# Exploring a minibinder's interface with a putative iron-sulfur cluster assembly protein

The target, a putative iron-sulfur cluster assembly protein from Mucoromycota (possibly just one domain): MSEGVNKEIPKVIRRYATTVIKNPQKDEEGNNMCIEITNRAVTQLKYISGQEKNFNNALRVAVDSGGCHGFQYFYDLIDSNSIKEDDVVFENDGVKVVIDEISLGLIKGSKIDYTEELIGSQFQVSENPQAASGCGCGISFEIKV

The starting minibinder, 63 residues long: NVLEKYRPYMKDAPPLARHIYRRHERPLNRLKGRDEEGYRRTERHADGIMGYFVRKMKAAAAQ

Folding the sequences together gives this model.
């Protein structure tokens, strides 16, 4: 329960919001470019940190050209010390997702999720508003023009 | 730099493509003369992404 001393507004995004903690960026319309780190992704990143006893881990998410649909998502577990000056960093419940500002423009509005499927478990970008429907593999996507 | 190759297409480009084009300028300027490997990597990234947008634009124009 969130009672107790409330002389300040909570610096909490705990409910369902992901907070940008470094280098917030705006789209062409002046709106903040955001992503959502899902509870499953948070849980998996915490699990990895605990297993490695390294709480400086962060998940890098990037987009590059390639794949059968034109664009591909890339995921890399990095040390926070490798976060670059221009990187945008999002946080949810102590875990970090790091996205360069170019990639962020291509995935803004998406969820960063972790899924377990019969063929494997992986982080993924889901519900990407910039992606055309019909590409279901999760590795590559076609962009709406 | 590589963005010069794509500049002529930006006048007719969708807003997202223009936005992504513009977003490459800052990293390229920051890296030039300071991190040659990073600069070349960013140029390749720009070339791939902007090349895709231009190919999509050309395909759409051909119907």
């Amino acid at each position: 329960m969130s009672e107790g001393v409330n002389k300040e507004i909570p610096k909490v995004i705990r409910r369902y919001a992901t907070t940008v903690i470094k280098n917030p960026q705006k789209d062409e319309e002046g709106n903040n470019m955001c992503i959502e780190i899902t509870n499953r992704a948070v849980t998996q990143l915490k699990y990895i940190s605990g297993q490695e006893k390294n709480f400086n881990n962060a998940l890098r998410v990037a987009v590059d050209s390639g794949g059968c649909h034109g664009f591909q998502y890339f995921y890399d577990l990095i040390d926070s010390n490798s976060i670059k000056e221009d990187d945008v960093v999002f946080e949810n419940d102590g875990v970090k997702v790091v996205i360069d500002e170019i990639s962020l423009g291509l995935i803004k509005g998406s969820k960063i999720d972790y899924t377990e499927e019969l063929i494997g478990s992986q982080f993924q970008v889901s519900e990407n508003p910039q992606a055309a429907s019909g590409c279901g593999c999760g590795i590559s996507f076609e962009i709406k023009v | 730099n590589v963005l010069e190759k794509y500049r002529p297409y930006m006048k007719d480009a969708p807003p997202l493509a223009r936005h992504i084009y513009r977003r490459h300028e800052r990293p390229l300027n920051r890296l030039k003369g300071r991190d040659e490997e990073g600069y070349r990597r960013t140029e390749r990234h720009a070339d791939g992404i902007m090349g895709y947008f231009v190919r999509k634009m050309k395909a759409a124009a051909a119907q």

The binder's second and third helices face a chemically mixed site. The target offers acidic side chains at E28, D86, D100, E101 and E142, and hydrophobic ones at F71, I102, L106, I143 and V145.

Every structure here, and every gain, loss or tie, is a computational estimate rather than a measurement. Each variant makes one replacement in the incumbent, the best design up to that point.

## R23->L

The model says R23->L strengthens the interface, and this variant becomes the incumbent. In the binder's second helix, R23 forms a salt bridge with target E101, hydrogen-bonds to Q25 and the K26 backbone, and lies against I102. Leucine gives up the polar bonds and only grazes E101, I102 and G105, so the contacts alone don't explain the gain.

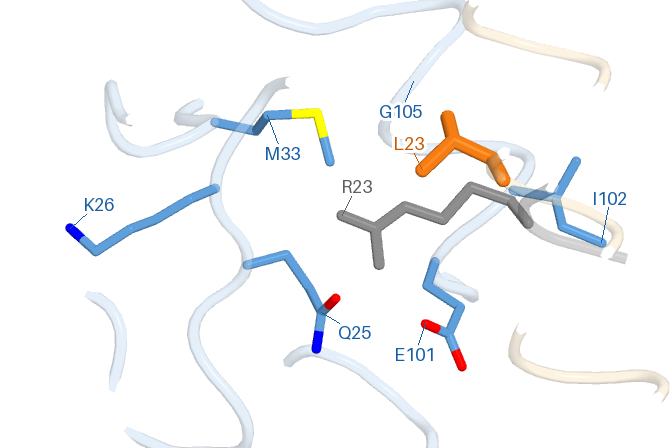
R23->L beside target Q25, K26, E101 and I102, with the old side chain gray, the new one orange and target residues blue. Throughout, dashed lines are the polar contacts of just the one model drawn; the text goes by what most predictions agree on, which may be fewer bonds.

## F53->M

Judged against the incumbent, the F53->M variant's predicted hold is far looser. F53, in the binder's third helix, rests against target I143 and V145. With methionine, the binder has no reliable placement. Hydrophobicity alone seems insufficient here, and the ring's broad, rigid shape may matter.

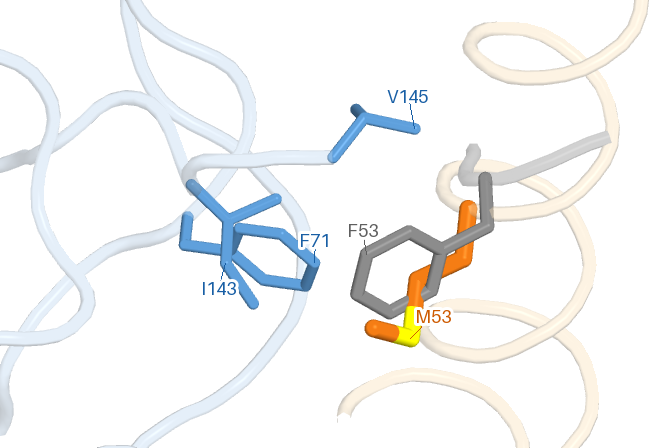
F53->M near target F71, I143 and V145.

## R30->G

Carrying R30->G, the modelled complex appears much less stable. Binder R30, in the second helix, forms salt bridges with target D86 and E101. Glycine removes the charge and tends to destabilize helices, and either effect could explain why no dependable binding arrangement emerges.

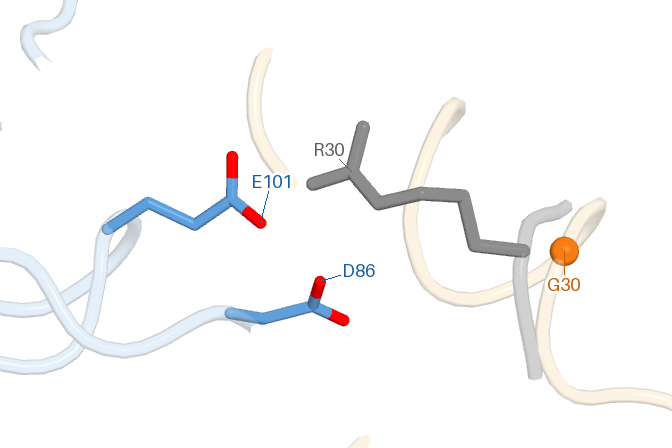
R30->G near target D86 and E101, with the variant laid onto the earlier design's pose.

## F53->A

Following F53->A, predicted binding is severely impaired. Alanine suits a helix but has little with which to cover target I143 and V145, and the binder's position again becomes uncertain. Together with the methionine result, this suggests that the patch needs a large aromatic side chain.

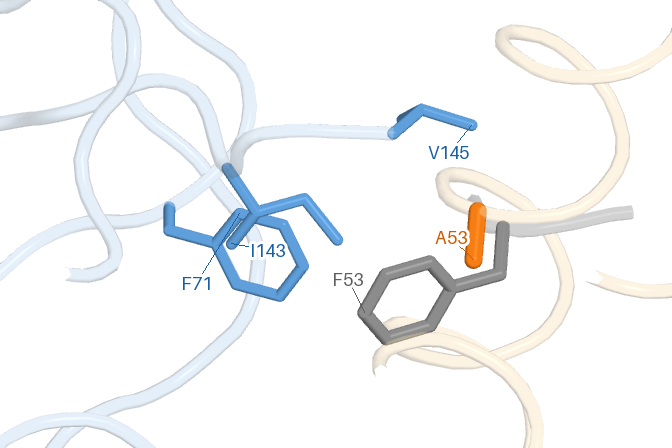
F53->A near target F71, I143 and V145.

## L23->F

The model says L23->F greatly weakens the interface. Binder L23 makes only glancing contact with target E101, I102 and G105, which might seem to leave room for a ring. Yet this variant yields no trustworthy pose, so there are no new contacts from which to read a cause.

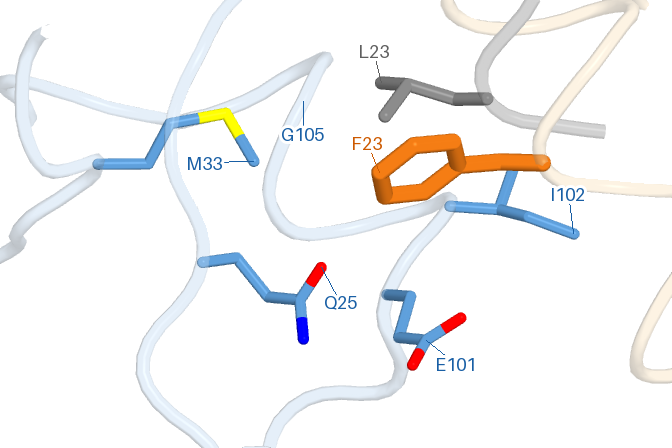
L23->F near target M33, E101, I102 and G105.

## H45->R

The H45->R variant's computed hold is far firmer, making it the new incumbent. From the binder's third helix, H45 hydrogen-bonds to the backbone of target V63 and sits against D64 and I102. Arginine keeps all of this and adds a salt bridge with D100 and a hydrogen bond to S103. Its long reach and charged, hydrogen-donating tip probably suit this polar spot.

Elsewhere, binder F53 meets target L106, and target E28 trades a salt bridge with binder R22 for a hydrogen bond with binder H19.

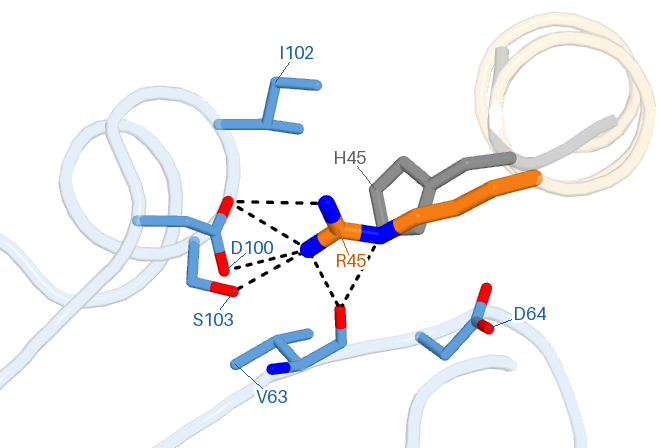
H45->R among target V63, D64, D100, I102 and S103.

## Y52->E

With Y52->E, the predicted complex appears much less stable. Binder Y52, in the third helix, lays its ring against target G70 and F71. Glutamate finds no lasting partner, and the binder adopts a different pose. A charged side chain is probably a poor substitute for a flat ring on this nonpolar surface.

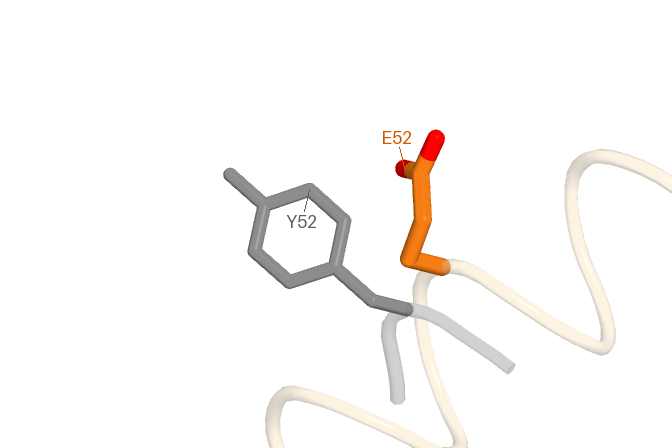
Y52->E, with the earlier binder laid onto the variant's pose.

## K56->H

After K56->H, predicted binding is essentially unchanged, and lysine stays. Further along the third helix, binder K56 forms a salt bridge with target E142 and touches V145. Histidine keeps only the V145 contact, suggesting that this charge pair contributes little.

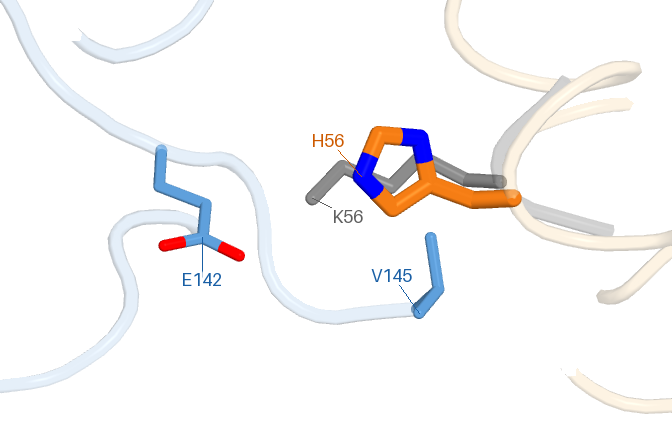
K56->H near target E142 and V145.

## H24->R

The model says H24->R sharply weakens the interface. Binder H24, in the second helix, leans on target I102, whereas arginine makes no persistent contact. Binder H19 also loses target D27 and E28, and binder L16 takes over from I20 at target G105. A flexible, charged chain seems ill suited to covering I102, despite the acids nearby.

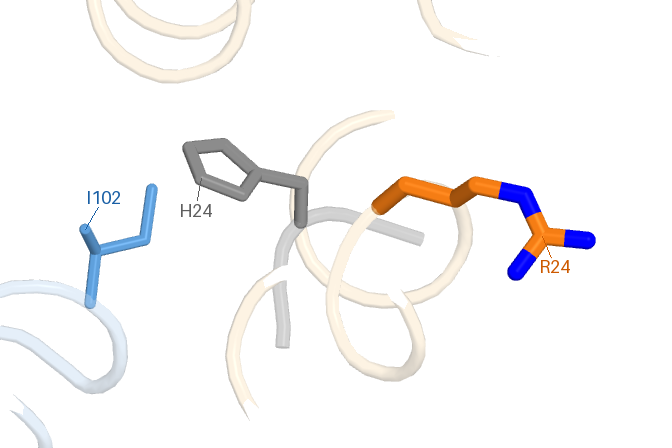
H24->R near target I102.

## P27->K

The P27->K variant's predicted hold is neither firmer nor looser, so proline remains. Binder P27, in the second helix, brushes target D86, E101 and I102. Lysine only skims D86 and I102, forming no salt bridge, while binder H19 loses its hydrogen bond to target E28.

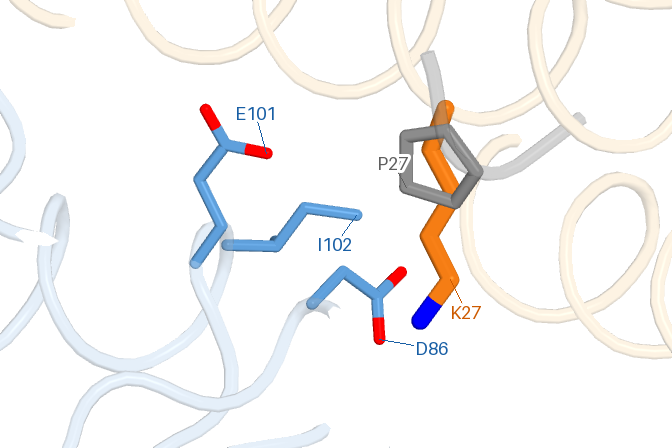
P27->K near target D86, E101 and I102.

## H19->L

Carrying H19->L, the modelled complex appears more stable, and this variant takes over as incumbent. Binder H19, early in the second helix, hydrogen-bonds to target E28 and the K26 backbone while touching D27 and M33. Leucine drops those bonds and M33, nestling against D27, E28 and K108, perhaps along their carbon-rich parts.

Binder R22 now bonds to the target's K26 backbone, binder P15 reaches E28, and binder R41 no longer sits close to the like-charged target K84. The benefit may lie partly in these adjustments.

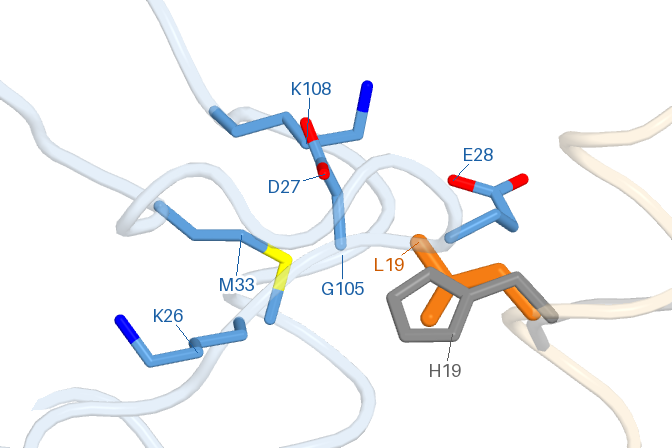
H19->L near target K26, D27, E28, M33 and K108.

## H24->F

Following H24->F, the complex shows about the same predicted binding, and histidine is retained. Phenylalanine rests on target I102 just as binder H24 does. Given the arginine result, a flat ring seems to matter more here than histidine's polar atoms.

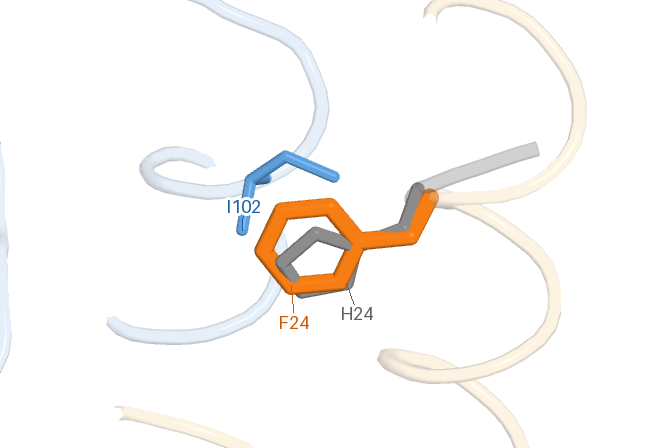
H24->F beside target I102.

## R45->K

The model says R45->K weakens the interface. Lysine preserves binder R45's charge but touches only target D64, losing I102, the D100 salt bridge and the hydrogen bonds to V63 and S103. Its single amino group apparently cannot span the partners that arginine's broad tip reaches.

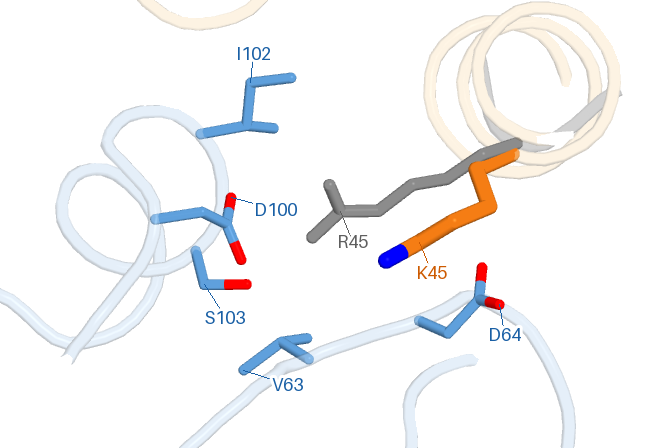
R45->K among target V63, D64, D100, I102 and S103.

## R45->H

Against the incumbent, the R45->H variant's computed hold is far looser. Histidine keeps the bond to the target's V63 backbone and the contacts with D64 and I102, but misses D100 and S103. Binder R26 also loses a salt bridge with target D86, although binder I49 gains contact with L106. This reversal supports the idea that position 45 benefits from both charge and reach.

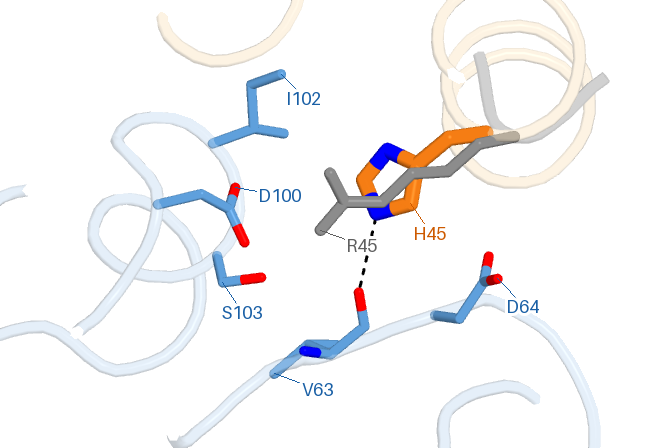
R45->H among target V63, D64, D100, I102 and S103.

## L23->F

With L23->F in the current incumbent, the predicted complex appears about equally stable, so leucine stays. Binder L23 now lies against target M33, E101 and I102. Phenylalanine keeps these and adds Q25, while binder R22 loses its bond to the target's K26 backbone.

The same replacement was very costly before R45 and L19 arrived. A better-anchored binder may tolerate the ring, though neither change can be singled out.

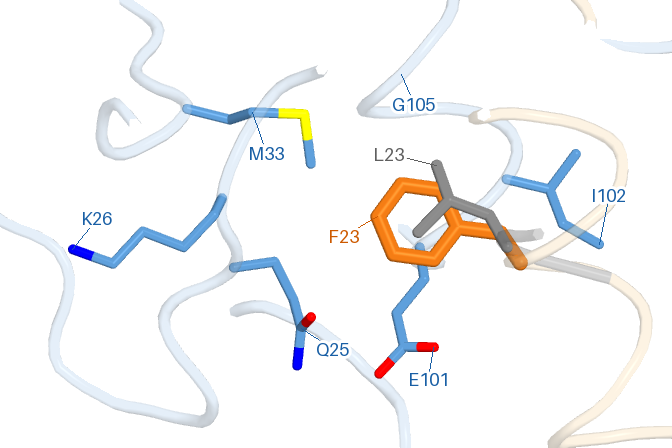
L23->F near target Q25, M33, E101 and I102.

## P27->K

Following P27->K, the complex this time shows improved predicted binding, and lysine is kept. Where binder P27 makes only faint contact, K27 forms a salt bridge with target D86 and settles against I102.

Binder R26 gives up D86 and hydrogen-bonds to target Q25. Binder R22 swaps the target's K26 backbone for a salt bridge with E28, binder L19 gains a backbone hydrogen bond to E28, and binder L23 leaves M33. Only H19->L separates this variant from the earlier lysine attempt, so L19 may help position the helix for K27 to engage.

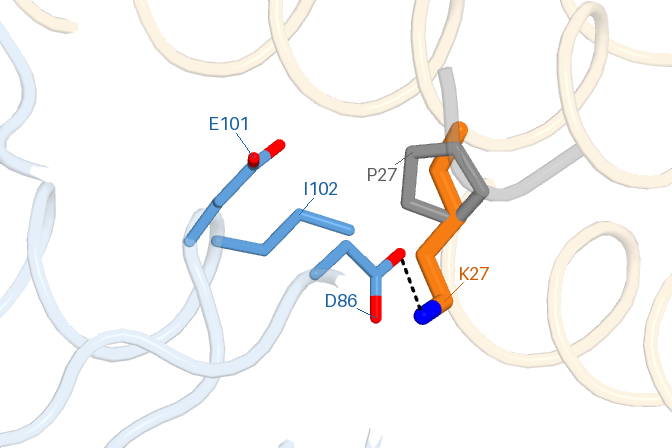
P27->K near target D86, E101 and I102.

## The resulting design

The best design overall carries H19->L/R23->L/P27->K/H45->R. Its interface is modelled with confidence, and its predicted binding is far better than the starting design's.

Its sequence: NVLEKYRPYMKDAPPLARLIYRLHERKLNRLKGRDEEGYRRTERRADGIMGYFVRKMKAAAAQ

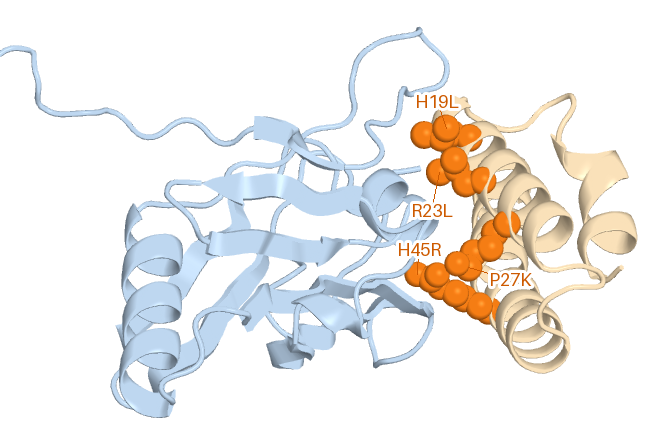
The whole final complex, with the target pale blue, the binder pale orange and side chains that differ from the start as orange spheres.

## What this target wants

On the binder's third helix, the predictions favor arginine at 45, reaching target V63, D100 and S103; lysine and especially histidine fall short. They also favor the aromatic Y52 and F53 over the target's hydrophobic surface around F71, L106 and I143. Position 56 accepts lysine or histidine.

On the second helix, they favor leucine at 19 and 23 and a ring, histidine or phenylalanine, at 24 against target I102. Positive charge suits target D86 and E101: keep binder R30, and use lysine at 27 alongside L19. Binder L16, I20 and I49 add nonpolar contacts, though no variant tests them.

The predictions argue against arginine at 24, glycine at 30, glutamate at 52, and methionine or alanine at 53. Phenylalanine at 23 is neutral at best and, like lysine at 27, needs judging in the company of the binder's other residues.